The target was bacteriohemerythrin from a Rhodospirillales bacterium, a member of a family of helical proteins that bind oxygen at a diiron centre. The site lay across its helices, where a hydrophobic patch was bordered by glutamates and lysines.

Target sequence: MALMTWKDAFKCGNPSVDHEHEVLINLINEMHGKAGADCSPDGAEDVIKQYLGEIHALIEAHFALEEKIMRGIGFKGYAAHKEDHEKLLDEIRDIMESVTEDSWEDYEKDLAKSMSRWFGVHFATYDRDFHSAHSG

Starting minibinder, 69 residues: QTARERFLEVLSKIKFVAQNNDDPRETYNEIKRLVDDFKRRVADDGDDDGSYYLRILEYHARAYIELLQ

Computed backbone of the complex, before any changes:
Amino acid sequence: MALMTWKDAFKCGNPSVDHEHEVLINLINEMHGKAGADCSPDGAEDVIKQYLGEIHALIEAHFALEEKIMRGIGFKGYAAHKEDHEKLLDEIRDIMESVTEDSWEDYEKDLAKSMSRWFGVHFATYDRDFHSAHSG
Amino acid sequence: QTARERFLEVLSKIKFVAQNNDDPRETYNEIKRLVDDFKRRVADDGDDDGSYYLRILEYHARAYIELLQ
């Protein structure tokens, strides 16, 4: 099962950026699917934590590259954008730290909820502002 | 060192390059170098997880160049 389904609500309005955002979501869904395929009841906590650590690192690197572009063009909304990036990274880390042998099955719901809410807001508002200013 | 560990190191280096290199084209060149080095090690190791991680890194590098444009 996919962790997230791409939605029109995630679109920022720039077709190239929207494509790359969809690629990112597809990568996250593939990483989630691999975690599910690698899971067994005896090792599920460790597999889930590895998966979340990998997703966190991927998103962190992606955000660093976006922030670099923002700094390079003097984007006025950079500080607010970076703060929102750190909020998602913190939420993923908190979910990872909450995974236990007894609670590992709950992570998928919490992660999907956090990421869908964050992407719905961030892509449609913050990235719309950035890419509209950048494009035009 | 496992493919997973190398993958995480490459992502960390990409973050470092993004934060410490002012030139967008040089940044892209460094990212490509990191991914190409990872690719060579996957070929040497024959690890199935290495191919999985390589595909992720290649998509990541492509996403960056698209955002620059």

All structures and changes in binding described here came from computation, not from experiment.

Binder helix 1 ran from target Gln50 and Glu54 toward target Lys68, which also met the following loop and helix 2. Helix 3 covered target Leu27, Met31, Leu58, Leu65 and Ile69. Below, residues belong to the binder unless marked as the target's.

In trial 1, Phe7Arg in helix 1 was expected to lower affinity for the target. Phe7 had rested against target Glu54, and arginine formed a salt bridge there instead. However, Arg4 lost its hydrogen bond to the backbone of target Gln50, and Tyr53 no longer packed against target Glu54. The new charge may have disturbed partners that this glutamate already had.

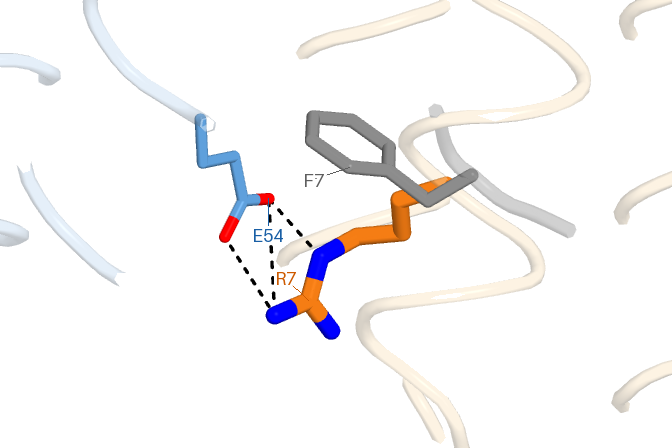
Phe7Arg beside target Glu54, with the old side chain in gray, the new one in orange and the target in blue. These views use one predicted model apiece and draw its polar contacts as dashes; the description keeps to bonds found in a majority of the models.

Trial 2, Asp23Trp, was predicted to come out far behind the working design. This loop aspartate had only grazed target Lys68, and tryptophan found no lasting partner. The binder shifted, and Phe7, Ile14 and Lys15 lost packing contacts. Perhaps the loop could not hold its shape with a bulky ring replacing a small, turn-friendly residue.

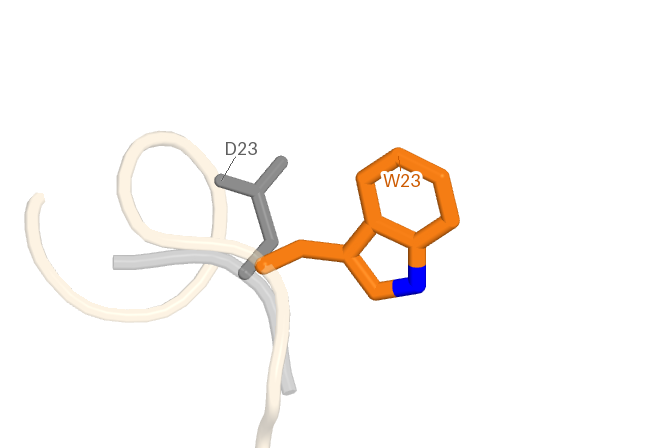
Asp23Trp, with the old binder overlaid on the new pose and no target residue near enough to draw.

The Leu11Tyr variant of trial 3 showed much poorer predicted binding. Leu11, in helix 1, had fitted against target Ala57 and Leu58, whereas the variant could not be placed reliably. The longer, polar-tipped ring probably did not suit that close hydrophobic fit.

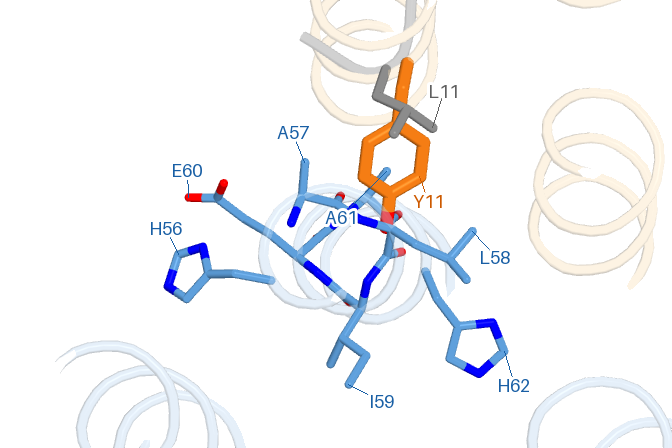
Leu11Tyr overlaid on the earlier pose, near target Ala57, Leu58 and Ala61.

In trial 4, Tyr52Ile in helix 3 was expected to reduce affinity sharply. Tyrosine had lain against target Met31 and Lys34, and with isoleucine no convincing complex emerged. A shorter, branched, wholly nonpolar side chain may have served this partly charged edge poorly.

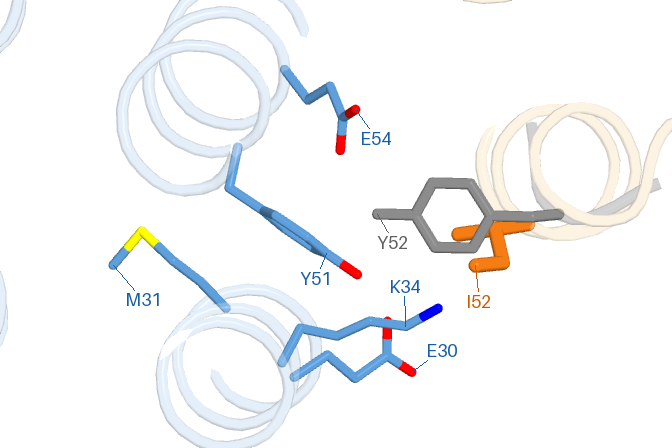
Tyr52Ile with target Glu30, Met31 and Lys34.

Trial 5, Asn21Ala in the loop, fell far behind the working design in the prediction. The backbone hydrogen bond to target Lys68 survived. Elsewhere, His60 gained contact with target Leu65, and Glu66 lost its packing against target Glu20. These small differences did not explain so large a drop.

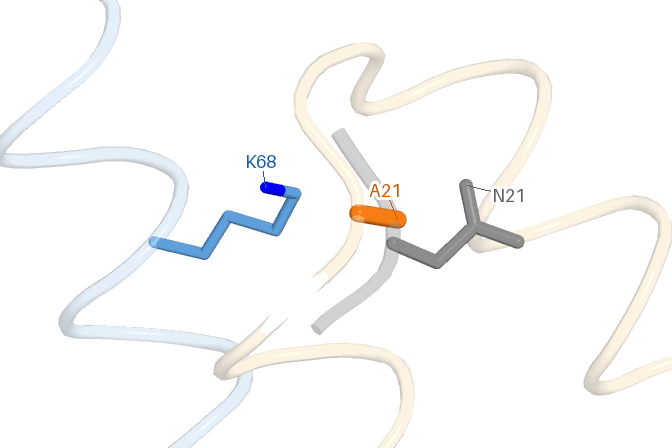
Asn21Ala beside target Lys68.

The Ala18Glu variant of trial 6 showed poorer modelled binding. Ala18, late in helix 1, had nestled among target Ala64, Leu65 and Lys68. Glutamate kept the backbone hydrogen bond to target Arg71 but lost touch with the lysine, despite their opposite charges. Gln19 and Leu67 gained contacts while Ile14, Lys15 and His60 lost some, suggesting that the larger side chain crowded the interface.

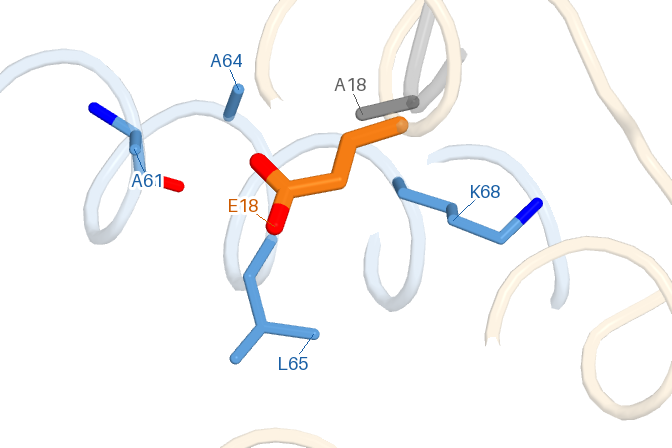
Ala18Glu among target Ala61, Ala64, Leu65 and Lys68.

In trial 7, Tyr52Arg was expected to leave affinity about intact. Arginine traded the packing against target Met31 and Lys34 for a salt bridge to target Glu30. Meanwhile, Arg55 lost its own bridge to that glutamate, Asp49 lost its bridge to target Lys34, and Ile56 left target Met31. Gain and losses apparently balanced, and the change was not kept.

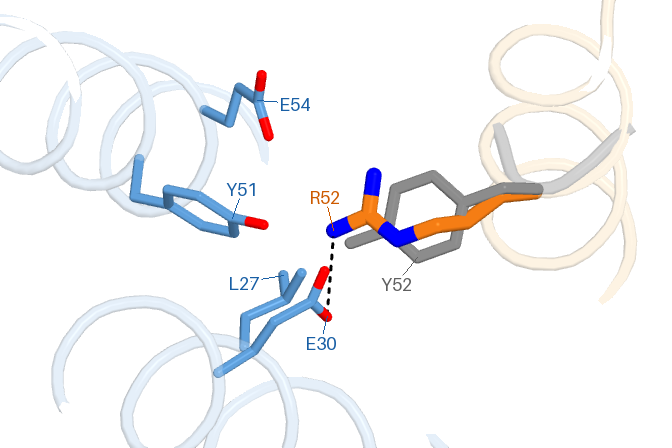
Tyr52Arg, with the old binder overlaid on the new pose, near target Leu27, Glu30, Tyr51 and Glu54.

Trial 8, Asp44Gly in helix 2, was predicted to finish roughly level with the working design. Neither residue made lasting contact with the target, which may explain the tolerance. Ile56 picked up target Leu27 and Ala63 reached target Glu20, without evident benefit. Asp44 stayed.

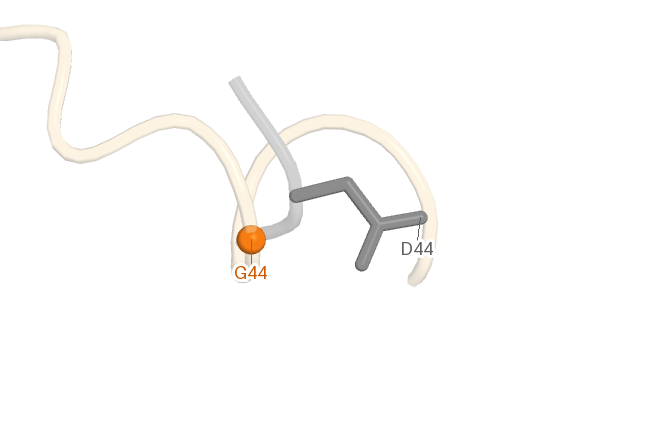
Asp44Gly, with no target residue within drawing distance.

The Arg4Leu variant of trial 9 showed far weaker computed binding. Early in helix 1, Arg4 had packed against target Gln50 and Glu54, hydrogen bonding to the backbone of the former and making a salt bridge with the latter. Leucine preserved the packing but neither polar interaction, which suggested that arginine's charged tip mattered greatly.

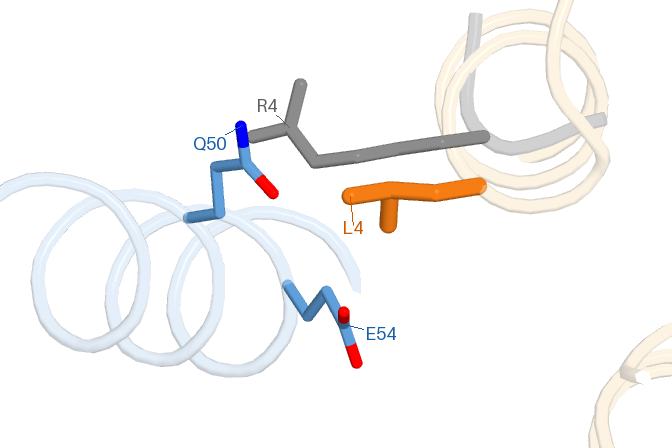
Arg4Leu beside target Gln50 and Glu54.

In trial 10, Leu67Lys near the end of helix 3 was expected to lower affinity greatly. Leucine had leaned on target Ile69. The variant adopted another pose, in which lysine merely brushed target Gln50. The cost of burying a charge against a hydrophobic surface plausibly disfavored the original arrangement.

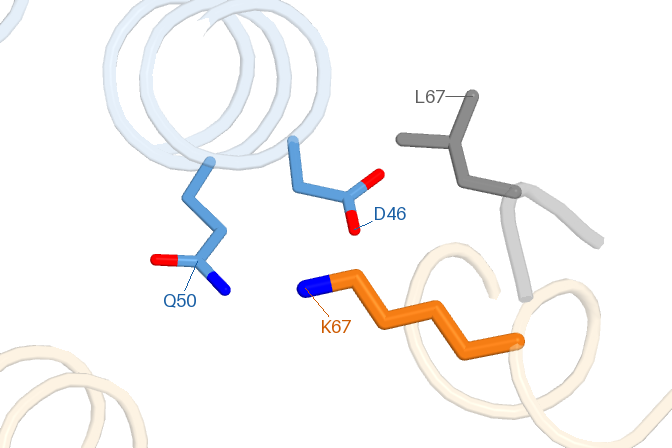
Leu67Lys, with the old binder overlaid on the new pose, near target Asp46 and Gln50.

Trial 11, Asp22Phe, was predicted to trail the working design by a wide margin. The loop aspartate had lightly touched target Lys68, while phenylalanine held no stable contact. Tyr59 and His60 gained contacts around target His19 and Glu20, but Asp49 and Tyr52 lost theirs around target Met31 and Lys34. An altered loop may thus have changed how helix 3 sat.

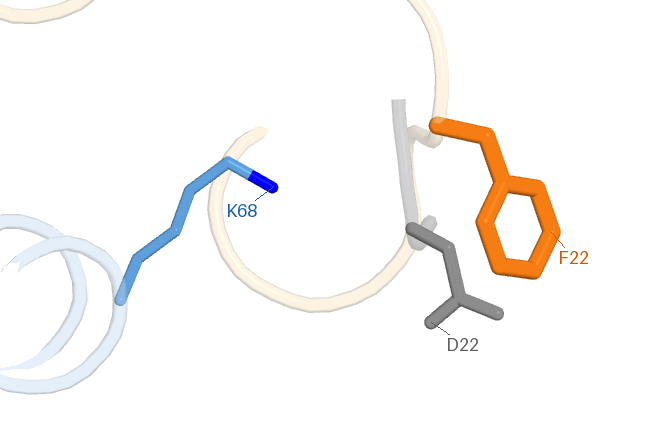
Asp22Phe near target Lys68.

The Tyr64Arg variant of trial 12 showed much poorer predicted binding. From helix 3, the tyrosine had covered target Leu65 and Ile69, and with arginine the binder's placement became uncertain. A flexible, charged side chain was probably a poor substitute for a ring on this nonpolar patch, particularly with target Lys68 nearby.

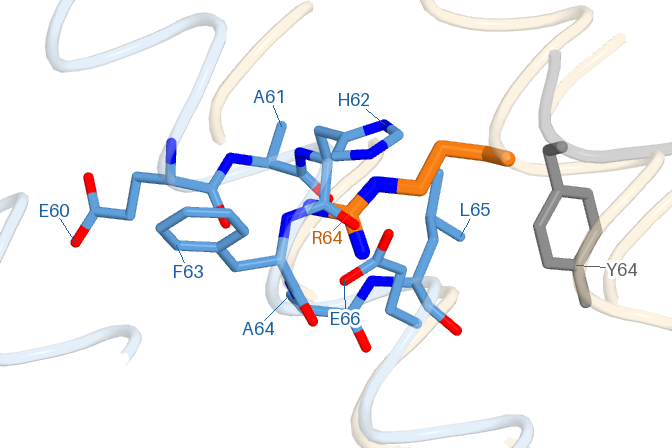
Tyr64Arg overlaid on the earlier pose, near target Ala61, His62 and Leu65.

In trial 13, Arg4Met was expected to weaken affinity severely. Methionine could reproduce neither the salt bridge to target Glu54 nor the hydrogen bond to target Gln50, and no dependable pose was found. As with leucine, a hydrophobic chain alone seemed insufficient.

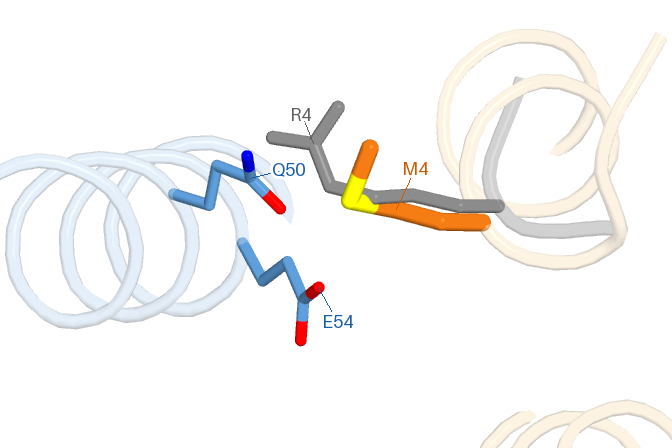
Arg4Met with target Gln50 and Glu54.

Trial 14, Asn21Val, was predicted to come out ahead of the working design. Valine retained the loop's backbone hydrogen bond to target Lys68, so the contacts offered no explanation. Because alanine had fared so badly, simply removing the amide was an unlikely cause, but valine's branched side chain may have steadied the loop. Asn21Val was carried forward into the working design.

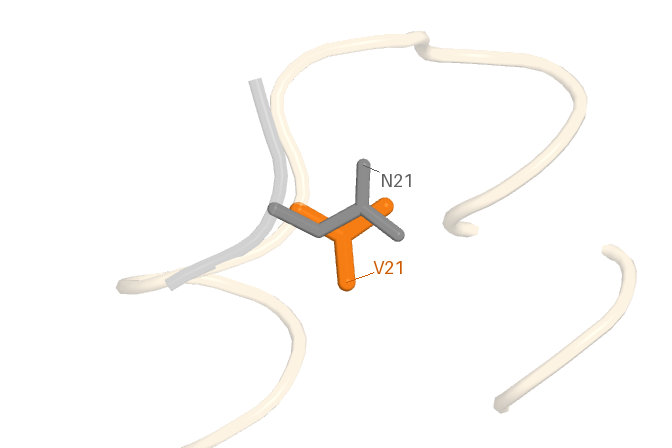
Asn21Val, with no target residue close enough to draw.

The Ala63Arg variant of trial 15 showed far poorer modelled binding than this new working design. Ala63, in helix 3, had made no persistent contact. Arginine reached target Glu20, but without a salt bridge, and the binder moved. Phe7 came away from target Glu54, Tyr52 left target Met31, and Thr27 lost its hydrogen bond to target Lys68. There was probably too little room for a long side chain.

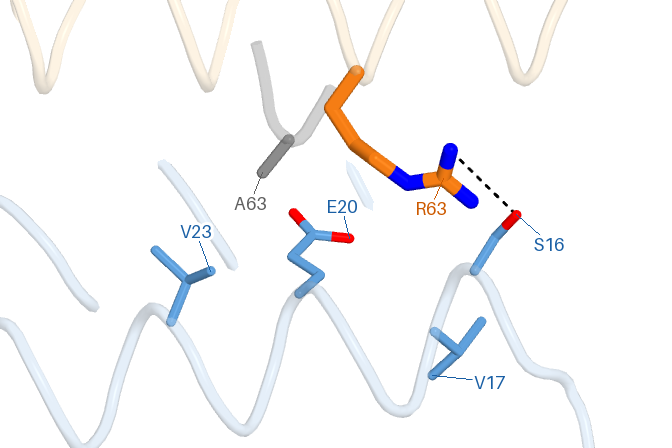
Ala63Arg among target Ser16, Val17, Glu20 and Val23.

In trial 16, Leu8Gln in helix 1 was expected to cut affinity steeply. Leucine had packed against target Glu54, whereas glutamine only skimmed target Glu54 and Ala57. Phe7 also lost that glutamate, and both Leu11 and Ile56 lost target Leu58. Although it faced an acidic residue, Leu8 appeared to support a wider hydrophobic cluster.

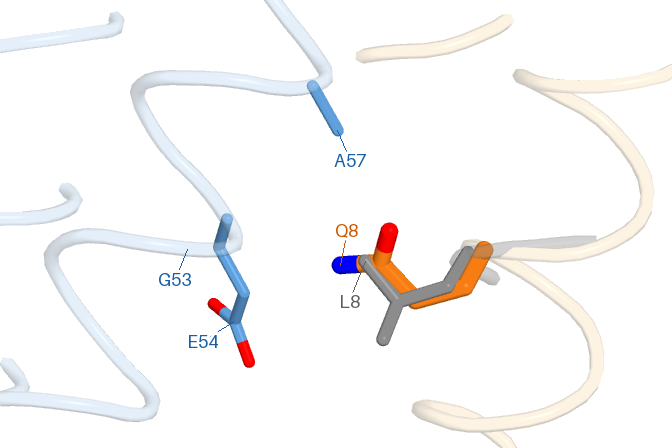
Leu8Gln beside target Gly53, Glu54 and Ala57.

Trial 17, Arg4Glu, landed far behind the working design in the prediction. The position lost its hold on target Gln50 and Glu54, and the binder settled in a different pose. Reversing the charge presumably turned attraction to the target's glutamate into repulsion.

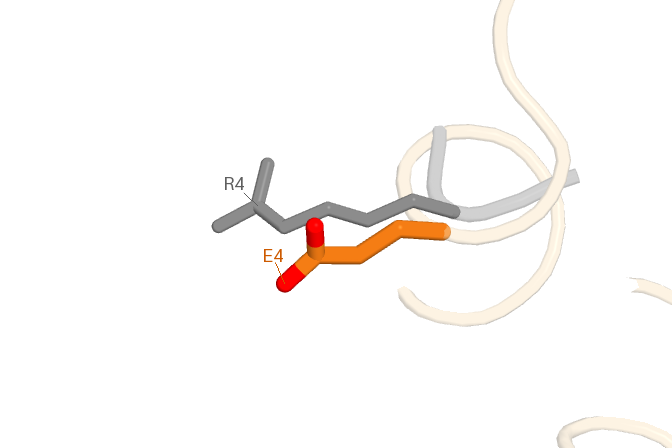
Arg4Glu, with the old binder overlaid on the new pose and no target residue in drawing range.

The Leu11Asn variant of trial 18 showed much weaker computed binding. Where leucine had met target Ala57 and Leu58, the small polar amide yielded no trustworthy pose. Together with the tyrosine result, this suggested that both size and nonpolar character mattered here.

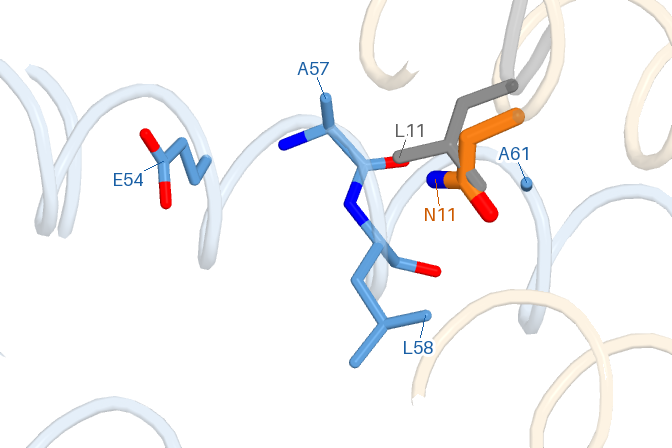
Leu11Asn overlaid on the earlier pose, near target Glu54, Ala57, Leu58 and Ala61.

In trial 19, His60Phe in helix 3 was expected to raise affinity for the target. Histidine had sat against target Leu58, Ala61 and His62, and phenylalanine kept those partners while also reaching target Leu65. Ile14 lost contact with target Leu65, as did Ile56 with target Leu58. The larger, nonpolar ring probably matched this mostly hydrophobic patch well enough to outweigh those losses, and the change was kept.

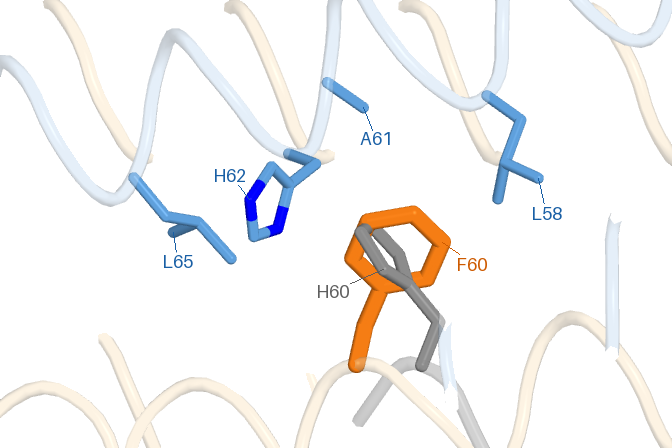
His60Phe among target Leu58, Ala61, His62 and Leu65.

The best design overall was therefore Asn21Val + His60Phe, which had a confidently modelled interface and was predicted to bind better than the starting design.

Final sequence: QTARERFLEVLSKIKFVAQNVDDPRETYNEIKRLVDDFKRRVADDGDDDGSYYLRILEYFARAYIELLQ

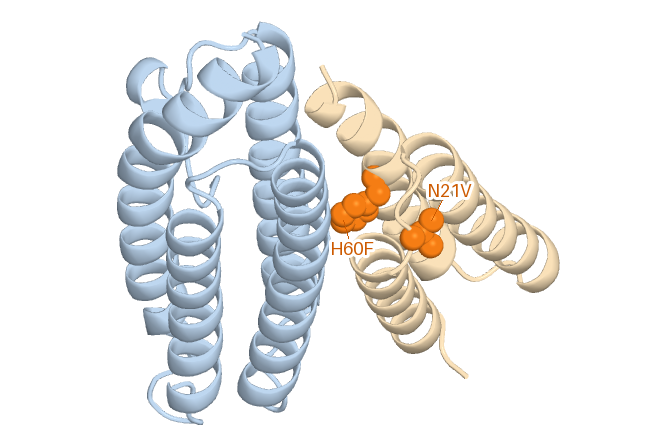
The whole final complex, with the target in pale blue, the binder in pale orange and the side chains of Asn21Val + His60Phe as orange spheres.

Against this target, the predictions favored a closely fitted hydrophobic centre: leucines at binder positions 8 and 11, phenylalanine at 60, tyrosine at 64 and leucine at 67, together covering the target helix from Glu54 to Ile69. At one end they favored arginine at position 4, paired with target Glu54 and the backbone of target Gln50. Near target Lys68 they preferred a small alanine at 18, valine at 21 and aspartates at 22 and 23. Position 63 also did better small, while 52 accepted tyrosine or arginine but not isoleucine.

The predictions argued against putting charged or amide side chains into the hydrophobic centre, enlarging Leu11, placing aromatic rings in the loop or removing the positive charge of Arg4. Nor did they reward adding a charge merely because an opposite one lay nearby on the target: even when a new salt bridge formed, existing contacts were lost and predicted binding was no better.